# Reading a minibinder's interface with an aldehyde dehydrogenase domain protein

The target is an aldehyde dehydrogenase domain-containing protein from Pseudomonadota, and the sequence here may be just one domain of it. Its binding site is a mostly helical, hydrophobic surface fringed with charged side chains.

Target sequence: MSVREIPMYIDGQPVQSQSQEWRDVVNPATQEVVARVPFCSADEVERAIHSAKEAFKEWRKVPLGKRMRIMLKLQALIRDNTAELAALITEEHGKTLPDAEGEVGRGLEVVEHACSITLAAVG

Starting minibinder, 63 residues in four helices: SEAEERVDEAIDTLPEDLHRALLRLVRRIFGGVPGIVLRLFEAQSKTAREAFRRFIRFLLFGR

Predicted structure:
Amino acid sequence: MSVREIPMYIDGQPVQSQSQEWRDVVNPATQEVVARVPFCSADEVERAIHSAKEAFKEWRKVPLGKRMRIMLKLQALIRDNTAELAALITEEHGKTLPDAEGEVGRGLEVVEHACSITLAAVG
Amino acid sequence: SEAEERVDEAIDTLPEDLHRALLRLVRRIFGGVPGIVLRLFEAQSKTAREAFRRFIRFLLFGR
Repeated sequence: MSVREIPMYIDGQPVQSQSQEWRDVVNPATQEVVARVPFCSADEVERAIHSAKEAFKEWRKVPLGKRMRIMLKLQALIRDNTAELAALITEEHGKTLPDAEGEVGRGLEVVEHACSITLAAVG
Repeated sequence: SEAEERVDEAIDTLPEDLHRALLRLVRRIFGGVPGIVLRLFEAQSKTAREAFRRFIRFLLFGR
């Protein structure tokens, strides 16, 4: 089975879409379908929007320190996955791997800078 | 706010292909609350840069 169905998420839980329409995610190098995502019905979209609004309210209650720890995790994941990110950039846009790796490094620096801006604003 | 504008400017310095690669990574990794918000931003945004900027602002500022 070479195709994965990616479920819609509501409140952090996977939810089977009631829509019969799906969008293929295609590997551009091979033209093979690697996954499918649902096109959601109007009711499913409304529930997803409501779920996102509730998520915003919950996230605003999370203290800055905990949010920064999540940003540190993102930074670590970018660093640990630099080769994969660079390969995606090279595959899609034709940059050399060294150039793509450089761009990933710059992306990491920008994320670090964004965290610094936020911390300075509070204090 | 001024801090939010500075974050937007910093993120906007990155090229579009990097934003797309970063979105693929975060889409694969973040579930739960951040994952829901990421998918909403992807649906509402015209570019990967816009979606990624909104996601980073959400993580940092909660809005």

All structures and binding effects here come from computation, not measurement. Each variant is made from and compared with the parent, meaning the best design so far. Changes are always in the binder.

## 1. V7A

Suppose we could order V7A: would it bind better or worse than the parent? Worse, by prediction. In helix 1, V7 rests against target A114 and I117. With alanine, the binder cannot be placed reliably, which suggests that this patch needs valine's extra hydrophobic bulk.

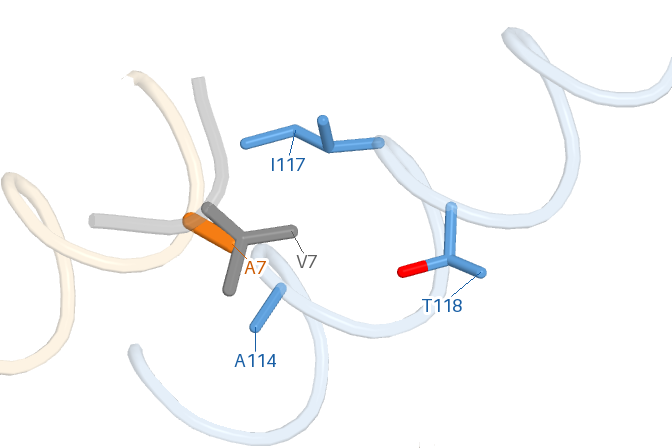
V7A beside target A114, I117 and T118, with the old side chain gray, the new one orange and target residues blue. Each close-up shows one of several predicted models, with close polar atoms joined by dashes; the description keeps to bonds found in a majority of the models.

## 2. R6E, R20P and A43S

What's the likely effect of R6E, R20P and A43S together? Likely a loss in binding. In the parent, R6 lies against target I117, R20 forms a salt bridge with target E92 and a hydrogen bond to H93, and A43 has no steady partner. The variant finds no convincing bound arrangement. Proline may disrupt helix 2, but no single change can be blamed.

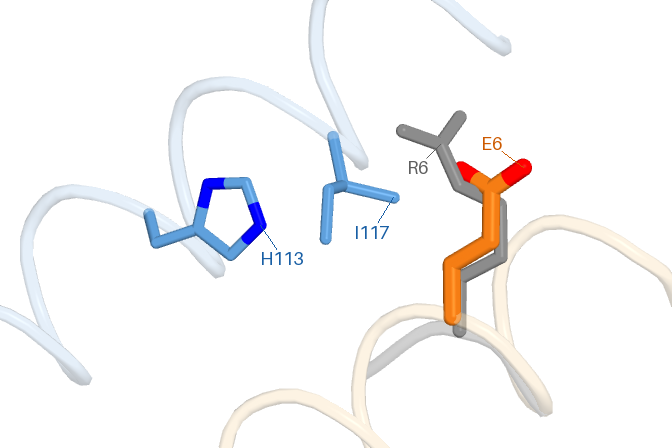
R6E beside target H113 and I117.

## 3. L59I

Does L59I retain, exceed or fall short of the parent's binding? It is predicted to retain it. In helix 4, isoleucine keeps the packing against target W59 and M71 and the backbone hydrogen bond to R67. It adds target I70 but loses the backbone bond to W59, perhaps an even trade. The parent stays.

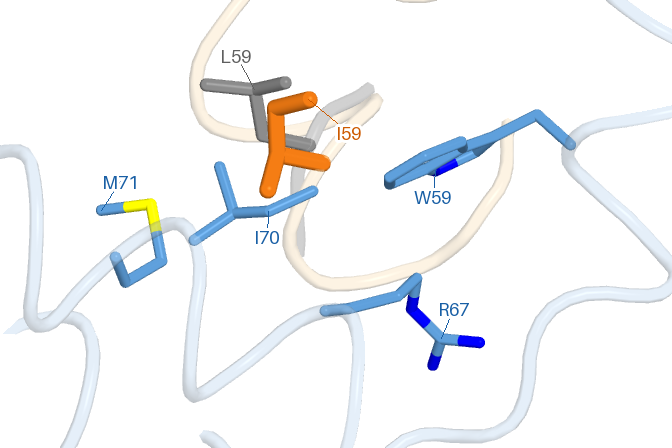
L59I among target W59, R67, I70 and M71.

## 4. L59M

Would L59M bind better or worse? Neither; computed binding is about the same. Methionine also meets target W59, M71 and R67, without the backbone bond to W59. The position seems to accept several aliphatic shapes.

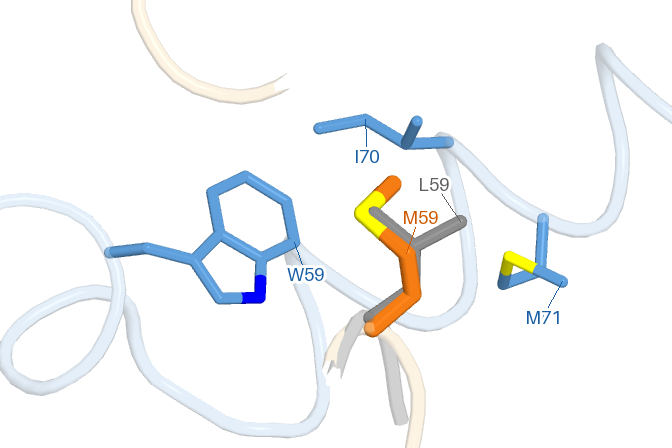
L59M among target W59, I70 and M71.

## 5. L60V

What should we expect from L60V? A predicted loss. Binder L60 nestles among target M68, M71, A114, C115 and T118, with a backbone hydrogen bond to R67. Valine yields no dependable model of the complex, plausibly because it is too short to fill this pocket.

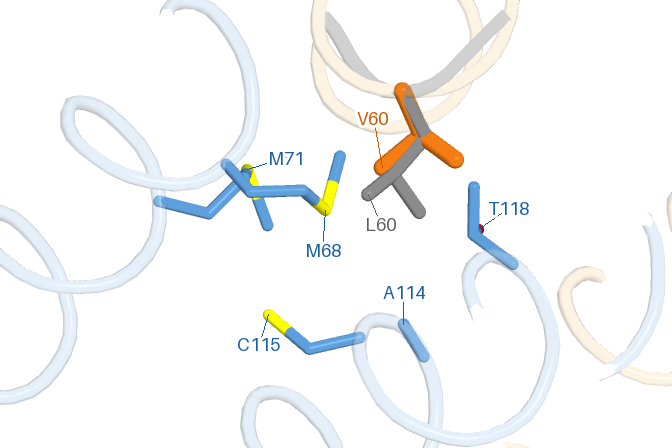
L60V among target M68, M71, A114, C115 and T118.

## 6. Q44E

Does Q44E match, exceed or fall short of the parent? It exceeds it in predicted binding and becomes the new parent. Neither side chain at this helix 3 position holds a steady target contact. Elsewhere, binder R27 gains target V34 and binder I36 loses target G12, but these shifts do not clearly explain the gain.

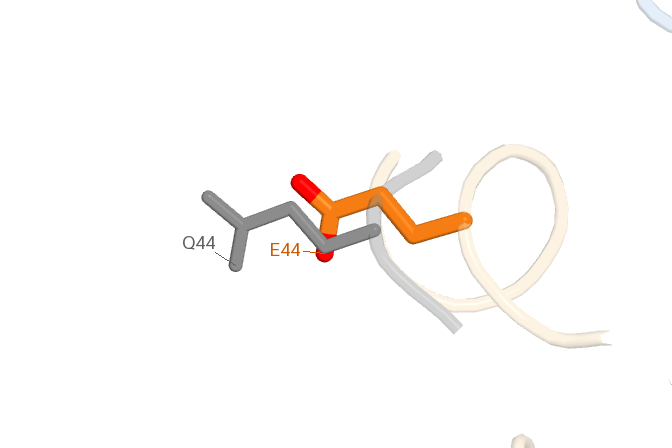
Q44E, with no target residue close enough to draw.

## 7. R20W

If we order R20W, do we get better or worse binding? Worse; modelled binding drops. In this parent, R20 touches target A29 and T30, pairs with E92 and hydrogen-bonds to H93. Tryptophan instead leans on target L88 and E92, which apparently cannot replace arginine's charge pairing.

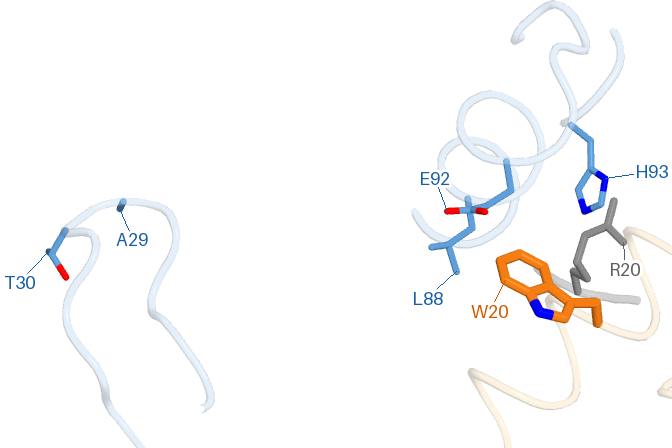
R20W near target A29, T30, L88, E92 and H93.

## 8. I36D, V37A and L59I

What are I36D, V37A and L59I likely to do? Likely nothing much to binding, so none is kept here. In helix 3, position 36 gives up target Y9 and only grazes D11, G12 and A52, while A37 still meets target F56. Binder I59 adds target I70. Gains and losses could be cancelling.

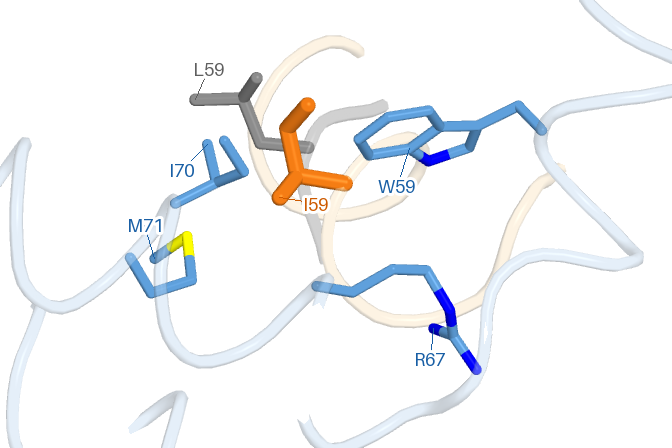
L59I beside target W59, R67, I70 and M71.

## 9. A3I

Does A3I retain the parent's binding, exceed it or fall short? It is predicted to fall short. Binder A3 only brushes target I117 and A121, whereas isoleucine packs against both; binder R27 also loses target V34. The contacts offer no clear explanation, and added packing evidently guarantees nothing.

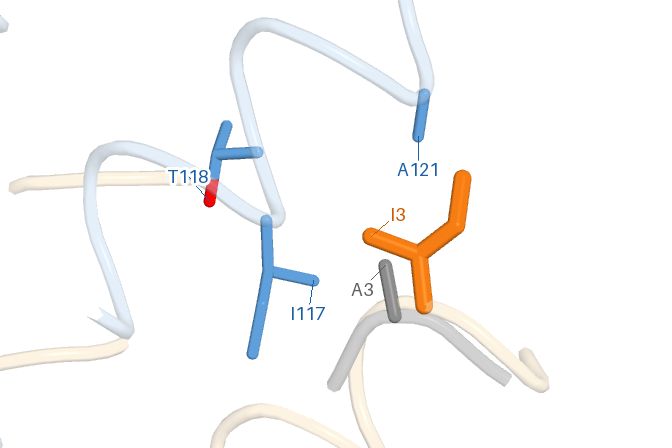
A3I beside target I117, T118 and A121.

## 10. I29N

Is I29N better or worse than the parent? Better; predicted binding improves, and the change is carried forward. At the end of helix 2, asparagine keeps isoleucine's contact with target L77 and adds a backbone hydrogen bond to K73. Neighboring binder F30 gains target K73 and L77, and binder L59 gains target I70. Closer seating here may outweigh the contacts lost by binder A21 and R27.

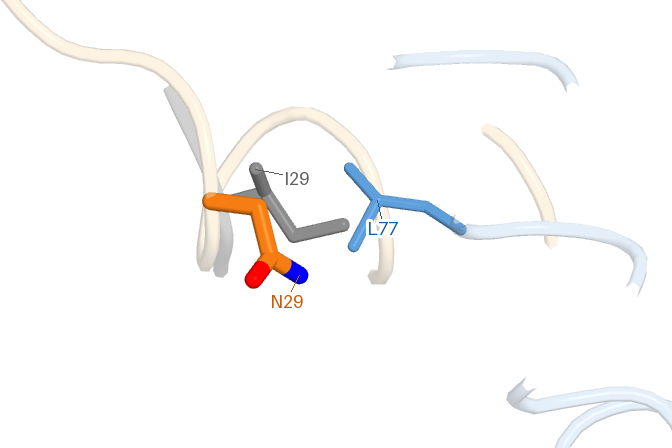
I29N beside target L77.

## 11. V26I, V37A and L59I

What's the likely effect of V26I, V37A and L59I? Likely a gain in binding, and all three enter the parent. Binder V26 scarcely reaches target L74, while the longer isoleucine settles against it. Binder A37 keeps target F56, and I59 adds packing against target R67. Filling the space by L74 is an appealing explanation, but V26I is never tested alone.

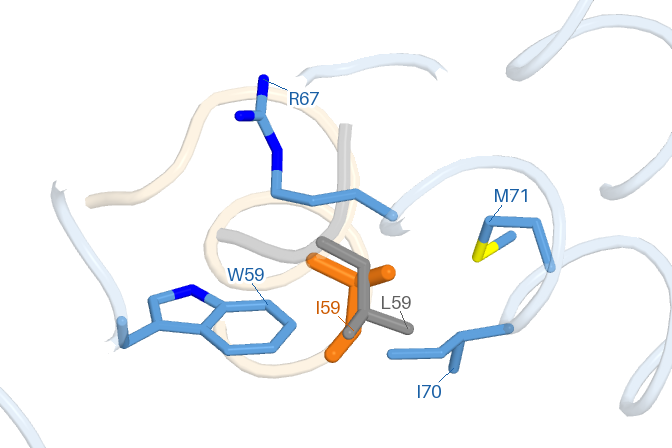
L59I with target W59, R67, I70 and M71.

## 12. A43Y

Does A43Y keep, surpass or fall below the parent's binding? It keeps it, by prediction, and is not adopted. Alanine has no steady partner, and tyrosine reaches target V45, outside the main site, apparently to little benefit.

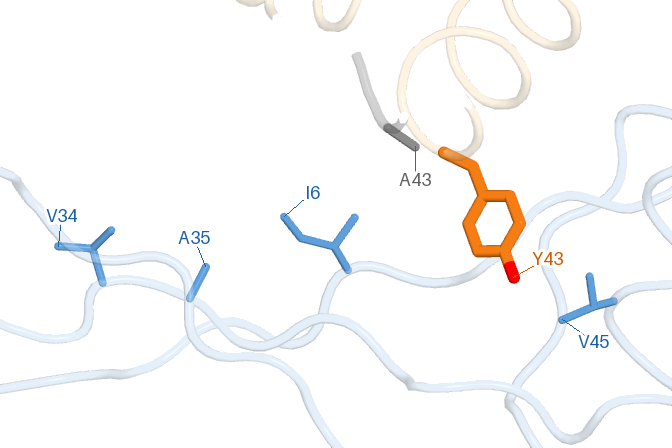
A43Y near target I6, V34, A35 and V45.

## 13. A43L, L60D and F61N

Would a variant with A43L, L60D and F61N bind better or worse? Worse, by prediction. Binder L43 just skims target C40 and A48. D60 keeps the backbone bond to target R67 and hydrogen-bonds to T118, but forfeits leucine's packing, while N61 loses phenylalanine's contact with target T118. A charge in a hydrophobic pocket is probably costly, though the changes are not separated.

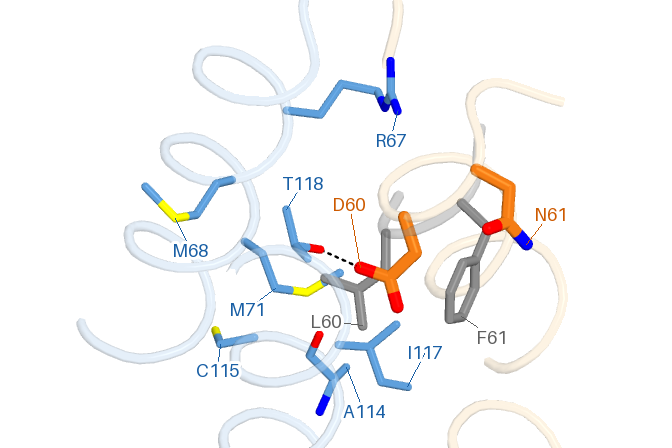
L60D and F61N among target R67, M68, M71, A114, C115, I117 and T118.

## 14. E44Q

What should we expect from E44Q? No real change in predicted binding, so E44 stays. Again, neither residue has a steady target partner. Since the reversal does not undo the earlier gain, any advantage of glutamate may depend on the rest of the design.

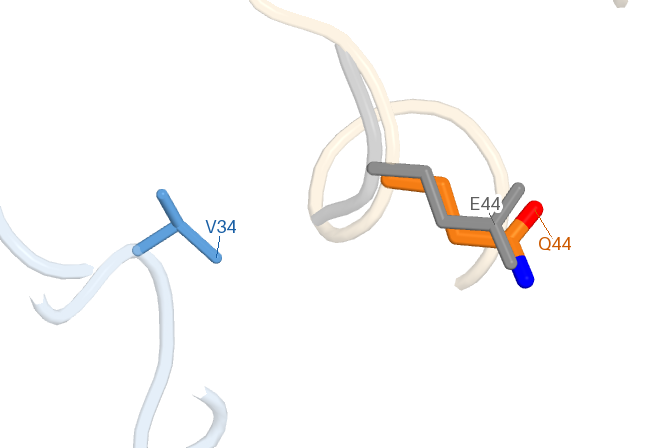
E44Q near target V34.

## 15. A10Y, L22I and A37V

With A10Y, L22I and A37V, does binding hold, rise or fall short? It is predicted to fall far short. Binder A10 hardly meets target V110 and H113, whereas tyrosine presses on both and on I117. Positions 22 and 37 keep target I78 and F56 respectively, but binder P34 loses target W59. Crowding is possible, though its source cannot be singled out.

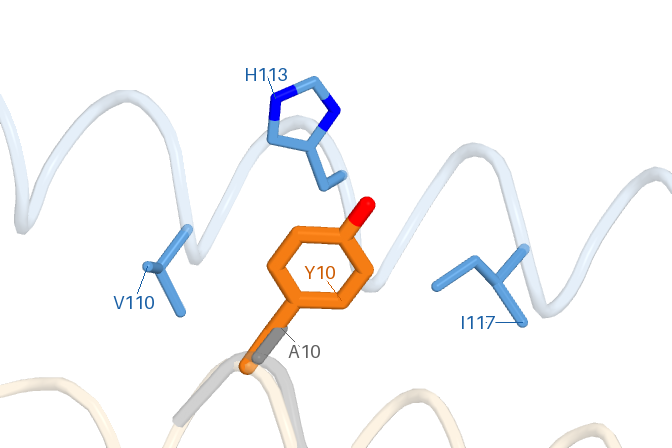
A10Y beside target V110, H113 and I117.

## 16. I59Y

If we order I59Y, will it bind better or worse? Far worse, in the model. Tyrosine still meets target W59, I70 and M71 and keeps the backbone bond to R67, but no longer packs against R67. Binder F58 also loses its backbone bond to target W59. Where leucine, isoleucine and methionine fit, a rigid ring may push the neighboring backbone out of place.

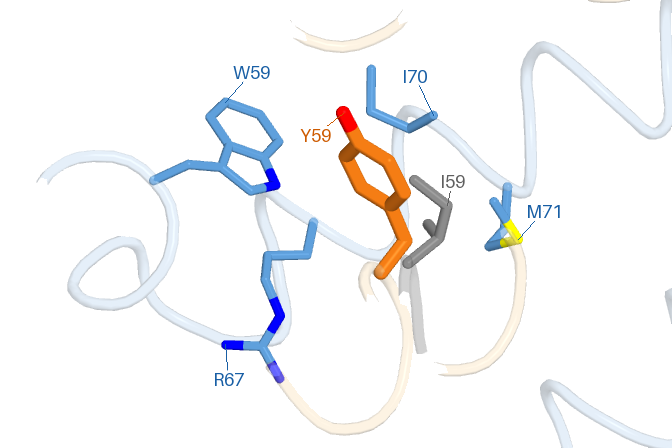
I59Y among target W59, R67, I70 and M71.

## 17. A10V, L14W and I56W

What's the likely effect of A10V, L14W and I56W? Likely a large loss in binding. Binder loop residue L14 lies across target R106, G107 and V110, whereas tryptophan meets V104 and G107. Binder V10 settles on target V110, and W56 keeps target M71. The whole binder shifts, pulling its R6 and V7 off target I117. Excess bulk is a reasonable inference for the group.

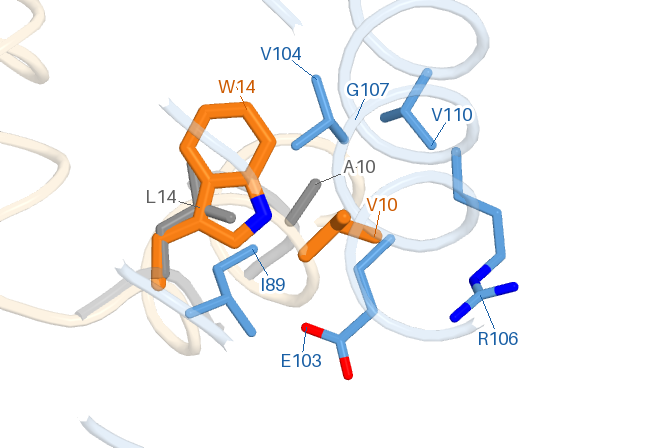
L14W and A10V near target I89, E103, V104, R106, G107 and V110, with the old binder laid onto the new pose.

## What this target wants

The best design is variant 11, which carries V26I, I29N, V37A, Q44E and L59I and is predicted to bind far better than the start, with a confidently modelled interface.

Its sequence: SEAEERVDEAIDTLPEDLHRALLRLIRRNFGGVPGIALRLFEAESKTAREAFRRFIRFILFGR

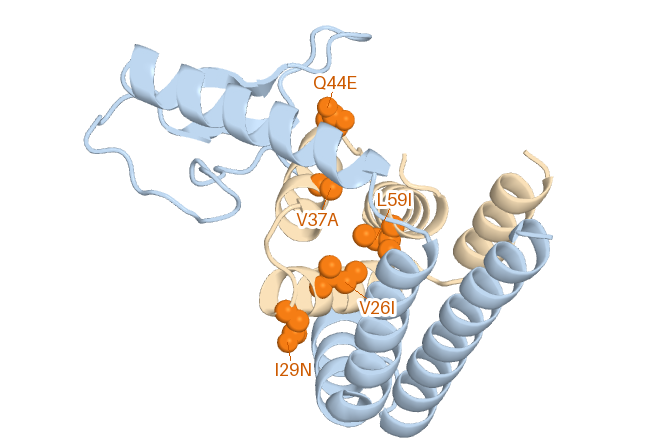
The final complex, with the target pale blue, the binder pale orange and side chains that differ from the start as orange spheres.

The predictions favor hydrophobic side chains sized to their sites: binder V7 against target A114 and I117, binder L60 in the pocket around target M68 and M71, and an aliphatic residue at binder position 59, beside the backbone bond from F58 to target W59.

Along helix 2, they favor arginine at position 20 opposite target E92 and asparagine at 29 near target K73 and L77. The best design also sets I26 against target L74, and keeps salt bridges from D17 and R28 to target K95 and E84, though none of these is tested alone.

The predictions disfavor shortening binder V7 or L60, enlarging A3 to isoleucine, and placing tryptophan at 20 or tyrosine at 59. Combinations that add bulk at 10 and 14, or make 60 and 61 polar, also fare poorly. On this surface, modelled fit appears to matter more than side-chain size.